The target is profilin from Scleractinia, the stony corals.

Target sequence: MESEENWSEFVKEHLFVGTILDGVIVLTKRGDSIYSCGNLQDLTQKYYAQFLVIFTTTSEEQDSAACQKGFILQTANDDQEIKYIIYSKNFCSVYAMSRHNRSGIIVCSLPYGVLIATYSFPCTSVKAIEIVENTCEQLRR

Starting minibinder sequence: MLRVVSVSLISEFEEGDILRILFKARLEDGRTVIGEVQLRRDGDRWEVLELEAPKHFVRNFDERQLYRRIREYLRRRGIKLE

Here is the predicted structure of the unmutated complex.
Amino acid sequence: MESEENWSEFVKEHLFVGTILDGVIVLTKRGDSIYSCGNLQDLTQKYYAQFLVIFTTTSEEQDSAACQKGFILQTANDDQEIKYIIYSKNFCSVYAMSRHNRSGIIVCSLPYGVLIATYSFPCTSVKAIEIVENTCEQLRR
Amino acid sequence: MLRVVSVSLISEFEEGDILRILFKARLEDGRTVIGEVQLRRDGDRWEVLELEAPKHFVRNFDERQLYRRIREYLRRRGIKLE
């Protein structure tokens, strides 16, 4: 999945941006945007590194510290930066929720980078997790 | 089938007549499952609209025990179910 046209069709068919999820961005391991849509389409590059660095932790202490840091970003739908608190982290996936618990972020590691998806009320965290994880399982093949 | 030994709160969110609780369920083998229950206020009681736990990482846990643990948690919170 290397071209923007291929990503657009894939994301539309599997991630339901605009109906279930709010936005998606895919980054390379070097932090370049491969594809973006929805409320992440114009995400400022200064926010990209946090989504890559989160997968470089090597100890429980580092994992705990990274989870306390969370993610900080301003999407197209926000008037200011929002902090997202990480409530789940494993080898290949990180889940976070905004302070008011109205919106969330799912970050999945891929062989060639990371996929970041956003969602908000009325979409539930469980629904978003299921959609994103099933899609990323296909991408990891 | 893995039994559910405990449930703990991750976050809660209330907007209008909807209450949404994100929780972590600990299984007997030490693994955890992220789940969510959504409720709608109906007078002095609450209707369970949905209780979900994604099975992507753990597929074989006792969902009836999960529901029972969630009901106990809600009761301790003073949340009366229909």

Every structure and binding effect described here comes from computational prediction, not from measurement.

## Variant 1: F57Y

After F57Y, the predicted affinity for the target is lower than that of the starting design, our first reference. In a binder loop, F57 rests against the target's E133, whereas tyrosine finds no stable contact. The only chemical difference is a hydroxyl group, which may be hard to accommodate where the ring sits.

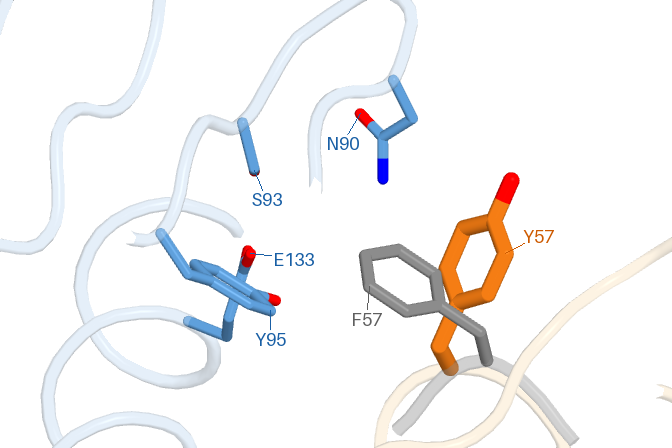
F57Y, with the old side chain in gray, the new one in orange, and target residues N90, S93, Y95 and E133 in blue. Throughout, dashed lines are the polar contacts of just the one model drawn; the text goes by what most predictions agree on, which may be fewer bonds.

## Variant 2: E15Y

The E15Y variant's predicted engagement with the target fades sharply. On the binder's first strand, E15 forms a salt bridge with the target's R102 and lies against its F121. With tyrosine, the binder cannot be placed reliably on the target. Losing the charge pair is a plausible cause, though the ring's bulk may also matter.

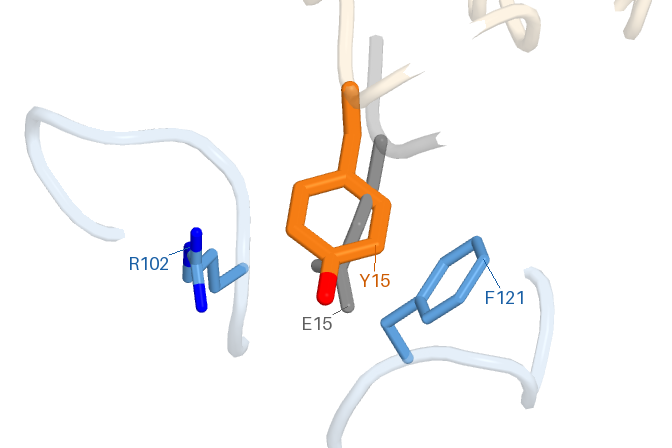
E15Y beside the target's R102 and F121.

## Variant 3: P54R

The binder is changed by P54R, and what follows is an impairment of modelled binding. The loop proline touches V126, I129 and E130 on a target helix, and arginine keeps only I129 and E130. Farther off, the binder's E12 and F13 lose contact with the target's N101, and F13 also leaves its F121. A long, charged side chain seems a poor match for this partly hydrophobic patch.

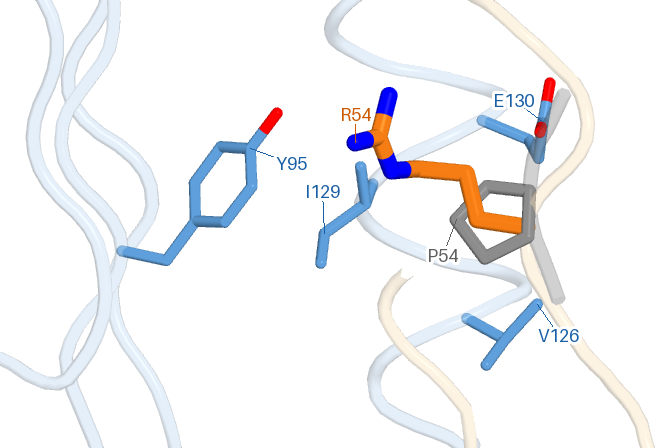
P54R with target residues Y95, V126, I129 and E130.

## Variant 4: I18V

Against the target, the I18V form is predicted to perform worse than the reference. I18, on the binder's second strand, only grazes the target's F121, and the shorter valine has no lasting contact. The binder's R20 also loses a hydrogen bond to the backbone of the target's P122 and its packing on T124, so the cost may be partly indirect.

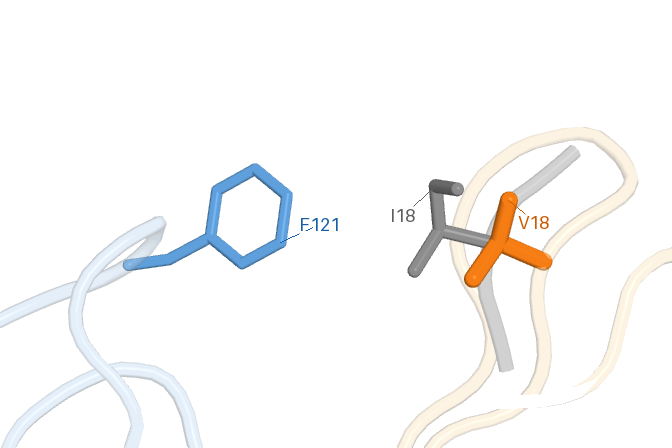
I18V near the target's F121.

## Variant 5: K24R

Scoring K24R suggests better binding to the target. From the binder's second strand, both lysine and arginine donate a hydrogen bond to the backbone of the target's Y87. Arginine's broad guanidinium group may offer better geometry, but the contacts alone do not explain the gain. K24R is carried forward in the new reference.

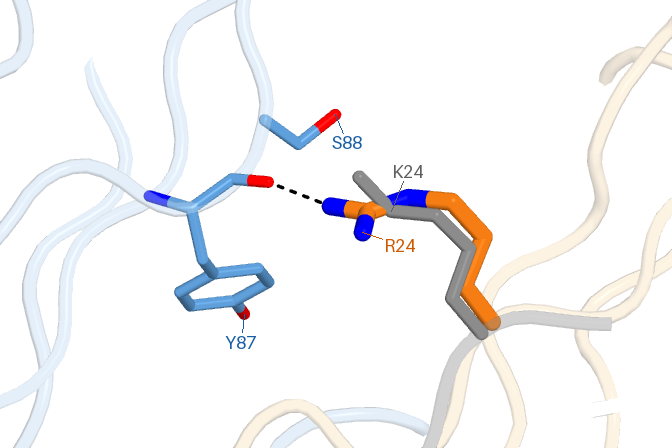
K24R alongside the target's Y87 and S88.

## Variant 6: F13V

In terms of predicted binding, F13V is a large step backward from the reference. On the first strand, F13 spreads across the target's N101, R102 and F121, and valine no longer reaches R102. The binder's E36 also loses its hydrogen bond to the backbone of the target's V126. Aromatic rings pair well with arginine, which may be why a small aliphatic group is such a poor replacement.

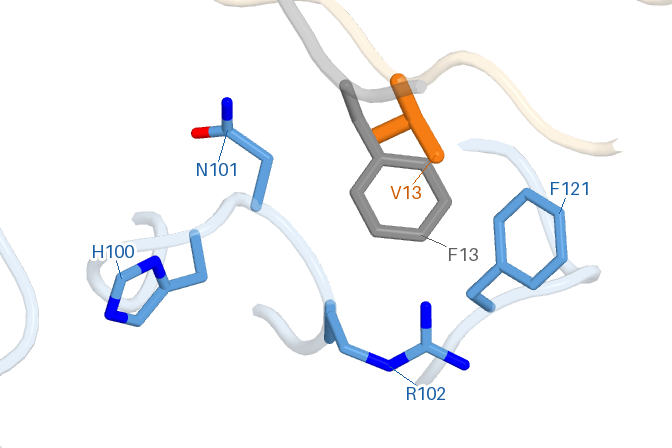
F13V among target residues H100, N101, R102 and F121.

## Variant 7: R24E

After R24E, the computed affinity is much lower. Glutamate cannot donate the hydrogen bond that arginine makes to the backbone of the target's Y87, and it finds no other steady partner. The binder's R20 and E36 also lose hydrogen bonds to the target backbone, at C123 and V126 respectively. Taken with K24R, this suggests that position 24 prefers a positively charged donor.

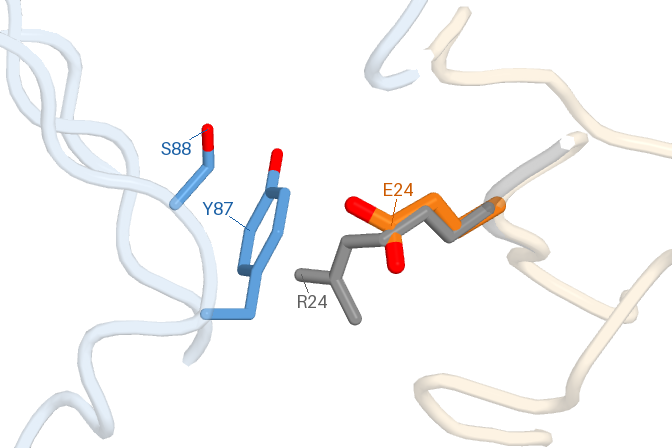
R24E next to the target's Y87 and S88.

## Variant 8: E52I

The E52I variant's engagement with the target is expected to weaken. On the binder's fourth strand, either side chain lies against the target's V126. New contacts appear elsewhere, including a salt bridge from the binder's R59 to the target's E137, while the binder's S11 leaves the target's N101. These changes do not clearly explain the decline, but they caution against assuming that a hydrophobic neighbor calls for a hydrophobic substitution.

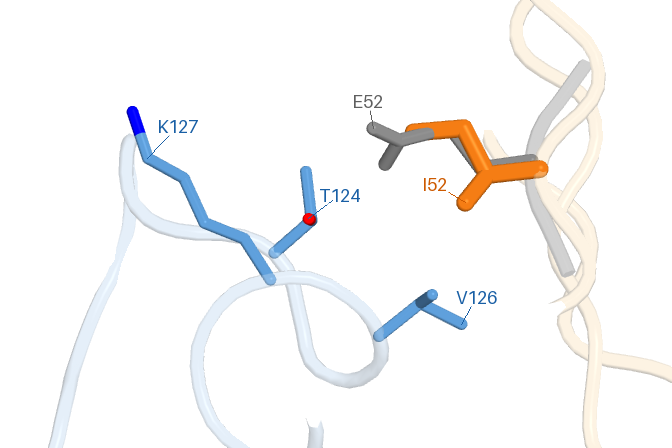
E52I with the target's T124, V126 and K127.

## Variant 9: R20G

With R20G in the binder, the predicted consequence is impaired binding. From the second strand, R20 runs along a target loop, touching F121, P122 and T124 and hydrogen bonding to the backbone of P122 and C123. Glycine gives all of this up, and its flexibility may also loosen the strand. New contacts from the binder's H56 apparently do not compensate.

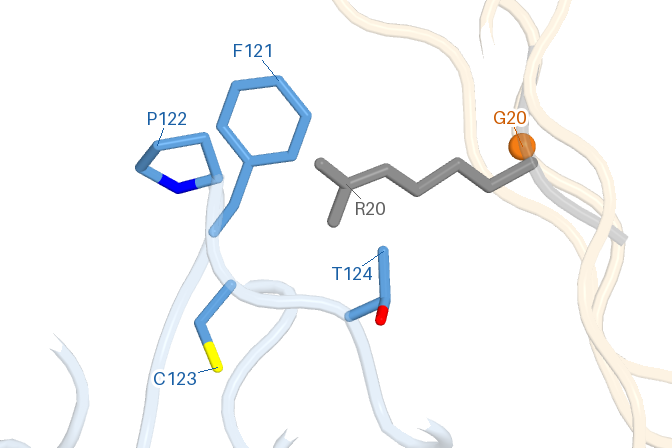
R20G beside target residues F121, P122, C123 and T124.

## Variant 10: P54L

The P54L form performs far better than the reference in the binding predictions. In the current reference, the proline contacts the target's V126 and E130, and leucine adds I129. The binder's I18 and Q38 also settle against the target's F121, although a few contacts disappear, including the hydrogen bond from the binder's R20 to the target's P122.

Since arginine fares worse than proline here, the gain probably comes from nonpolar reach into the helix's hydrophobic patch, more than from size alone. P54L joins K24R in the reference.

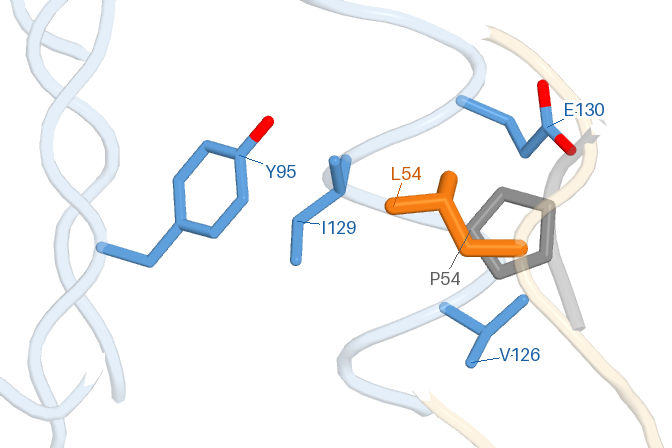
P54L with the target's Y95, V126, I129 and E130.

## Variant 11: L51M

Modelling L51M suggests essentially unchanged binding. Neither side chain at this fourth-strand position makes a persistent contact with the target, so exchanging one hydrophobic residue for another plausibly matters little. Some contacts shift elsewhere with no net effect, and the reference keeps L51.

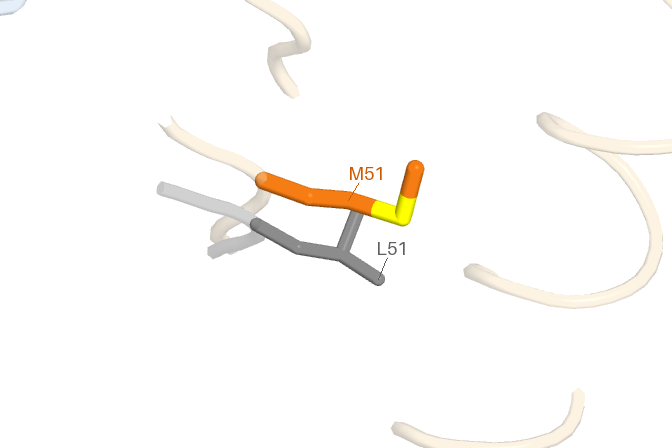
L51M, with no target residue close enough to be drawn.

## Variant 12: E36R

For computed binding, E36R is a major setback. On the binder's third strand, E36 sits against the target's T124 and S125 and hydrogen bonds to the backbone of S125 and V126. With arginine, no dependable binding arrangement emerges. These target residues lie at the start of a helix, where exposed backbone NH groups welcome a carboxylate, so a positively charged donor is probably a basic mismatch.

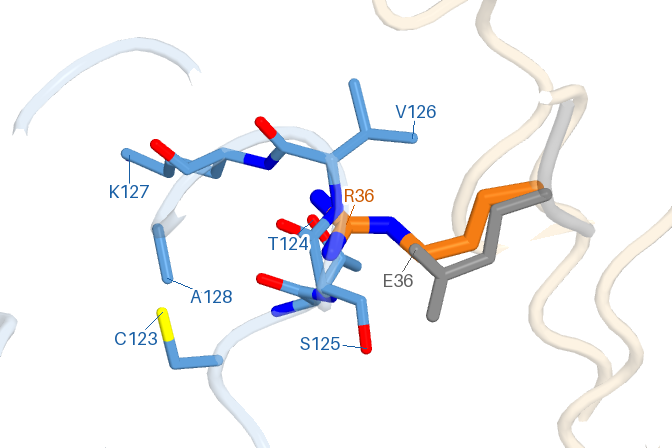
E36R laid onto the earlier design's pose, with target residues C123 through A128.

## Variant 13: K55R

After K55R, the predicted affinity is about the same. This binder loop residue hydrogen bonds to the target's E130 through its own backbone, both before and after the substitution. That bond needs no particular side chain, which probably explains the tolerance. The reference retains K55.

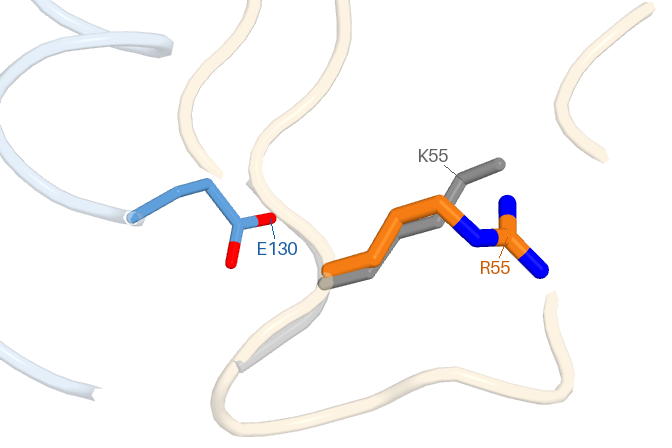
K55R near the target's E130.

## Variant 14: I10L

The I10L variant's modelled engagement with the target remains steady. Both isomers lean on the target's Y87 from the first strand, apparently offering its ring a similar nonpolar surface. The binder gains contacts with the target's Y87 and R102, but its R24 loses the hydrogen bond to Y87. The substitution is not carried forward.

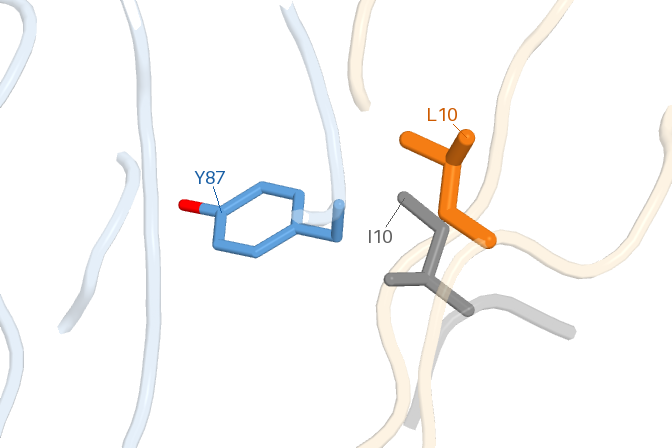
I10L beside the target's Y87.

## Variant 15: R20Q

The binder is changed by R20Q, and the predicted result is enhanced binding. In the reference containing L54, R20 has left its earlier partners and only hydrogen bonds to the backbone of the target's N101. Glutamine instead nestles against the target's F121 and P122. The binder's F13 and E15 also gain contact with F121, while its Q38, E50 and E52 give up some packing.

A shorter, neutral side chain may fit this loop more comfortably while still supplying the contact that glycine lacks. R20Q becomes part of the reference.

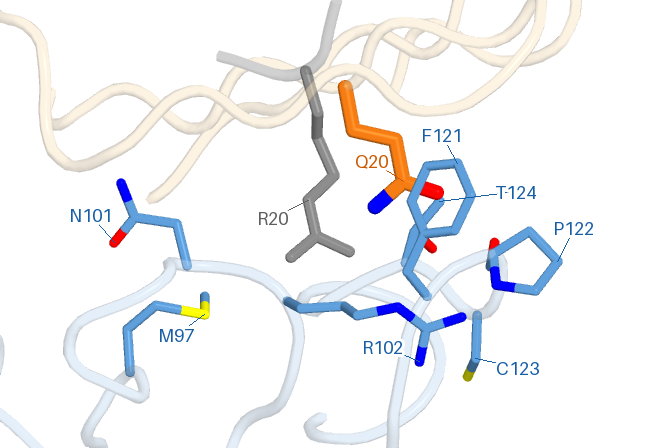
R20Q among target residues including N101, R102, F121 and P122.

## Variant 16: K55R

On this new background, the K55R form is predicted to perform on a par with the reference. The binder's backbone again holds the hydrogen bond to the target's E130 with either side chain, and the positive charge is conserved. Lysine stays.

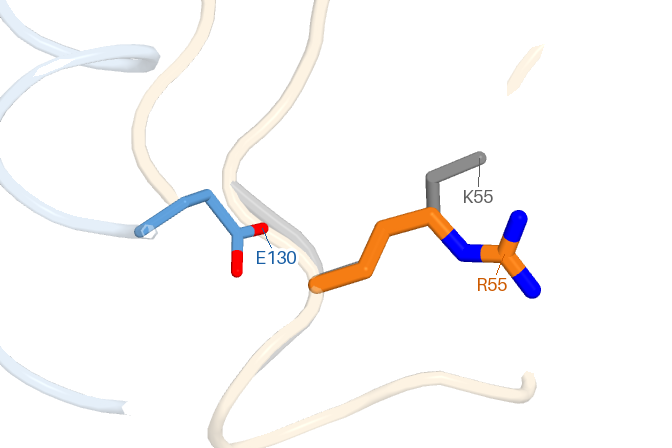
K55R and target residue E130.

## Variant 17: I18V

Scoring I18V now suggests little change in binding. Both isoleucine and valine contact the target's F121, whereas in the starting design valine cannot hold that contact. The intervening substitutions may have seated this strand so that the shorter side chain suffices, a reminder that a substitution's effect depends on its background. The reference keeps I18.

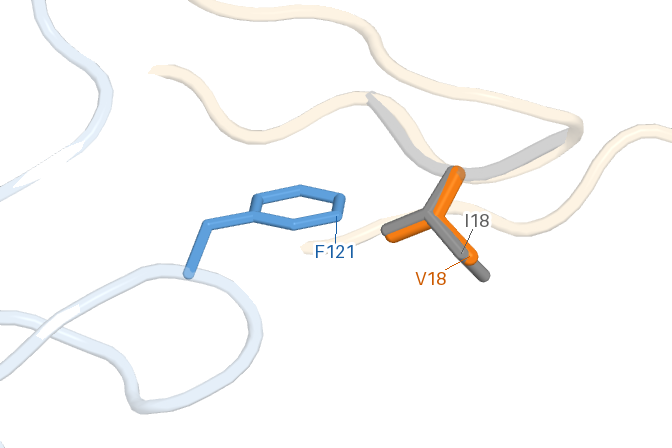
I18V alongside target residue F121.

## Variant 18: Q20L

In terms of predicted binding, Q20L is neither a gain nor a loss. Leucine preserves glutamine's contacts with the target's F121 and P122 and adds T124, while the binder's L54 picks up the target's V126. Because a nonpolar residue does about as well, glutamine's size probably matters more than its amide. Q20 remains.

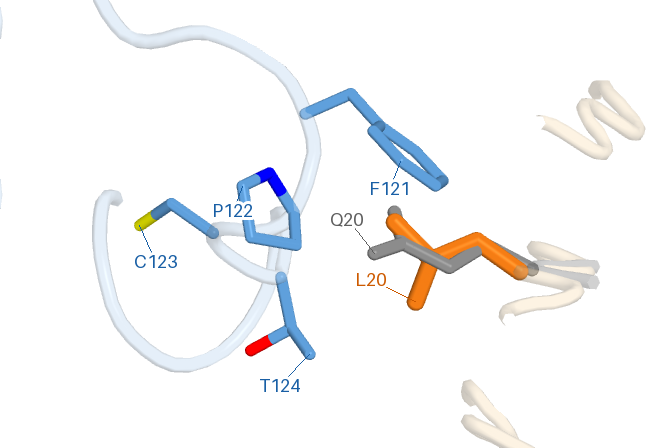
Q20L with the target's F121, P122, C123 and T124.

## The final design

The best design overall combines K24R, P54L and R20Q. It is predicted to bind far better than the starting design, and its interface is modelled with confidence.

Final sequence: MLRVVSVSLISEFEEGDILQILFRARLEDGRTVIGEVQLRRDGDRWEVLELEALKHFVRNFDERQLYRRIREYLRRRGIKLE

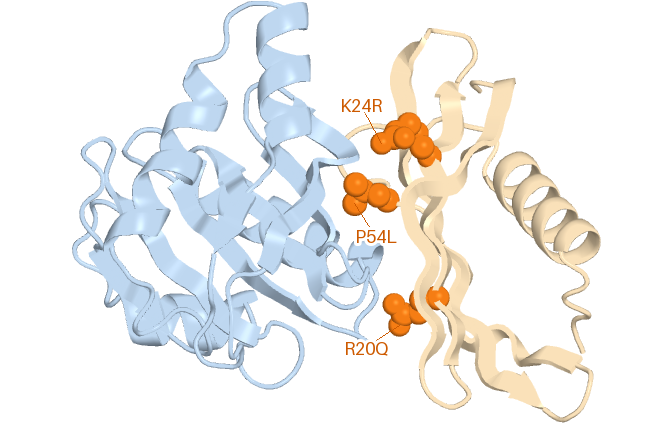
The whole final complex, with the target in pale blue, the binder in pale orange, and side chains that differ from the start as orange spheres.

## What this target wants

Along the target helix, the predictions favor leucine at binder position 54, which in the final design contacts the target's I129 and E130 and the nearby Y95. They also favor keeping the binder's E36 against the backbone at the start of that helix, along with glutamate over isoleucine at 52 and phenylalanine over tyrosine at 57.

At the target loops bearing R102 and F121, the predictions favor an aromatic ring at binder position 13, a negative charge at 15 and, with L54 in place, a medium-sized neutral residue such as glutamine or leucine at 20. By the target's Y87, arginine is the preferred donor at binder position 24. Conservative substitutions at binder positions 10, 51 and 55 make little difference, while isoleucine is the safer choice at 18.

The substitutions to avoid most, judging by predicted binding, are charge reversals at binder positions 24 and 36, valine at 13 and tyrosine at 15. Arginine at 54 and glycine at 20 carry smaller but clear costs.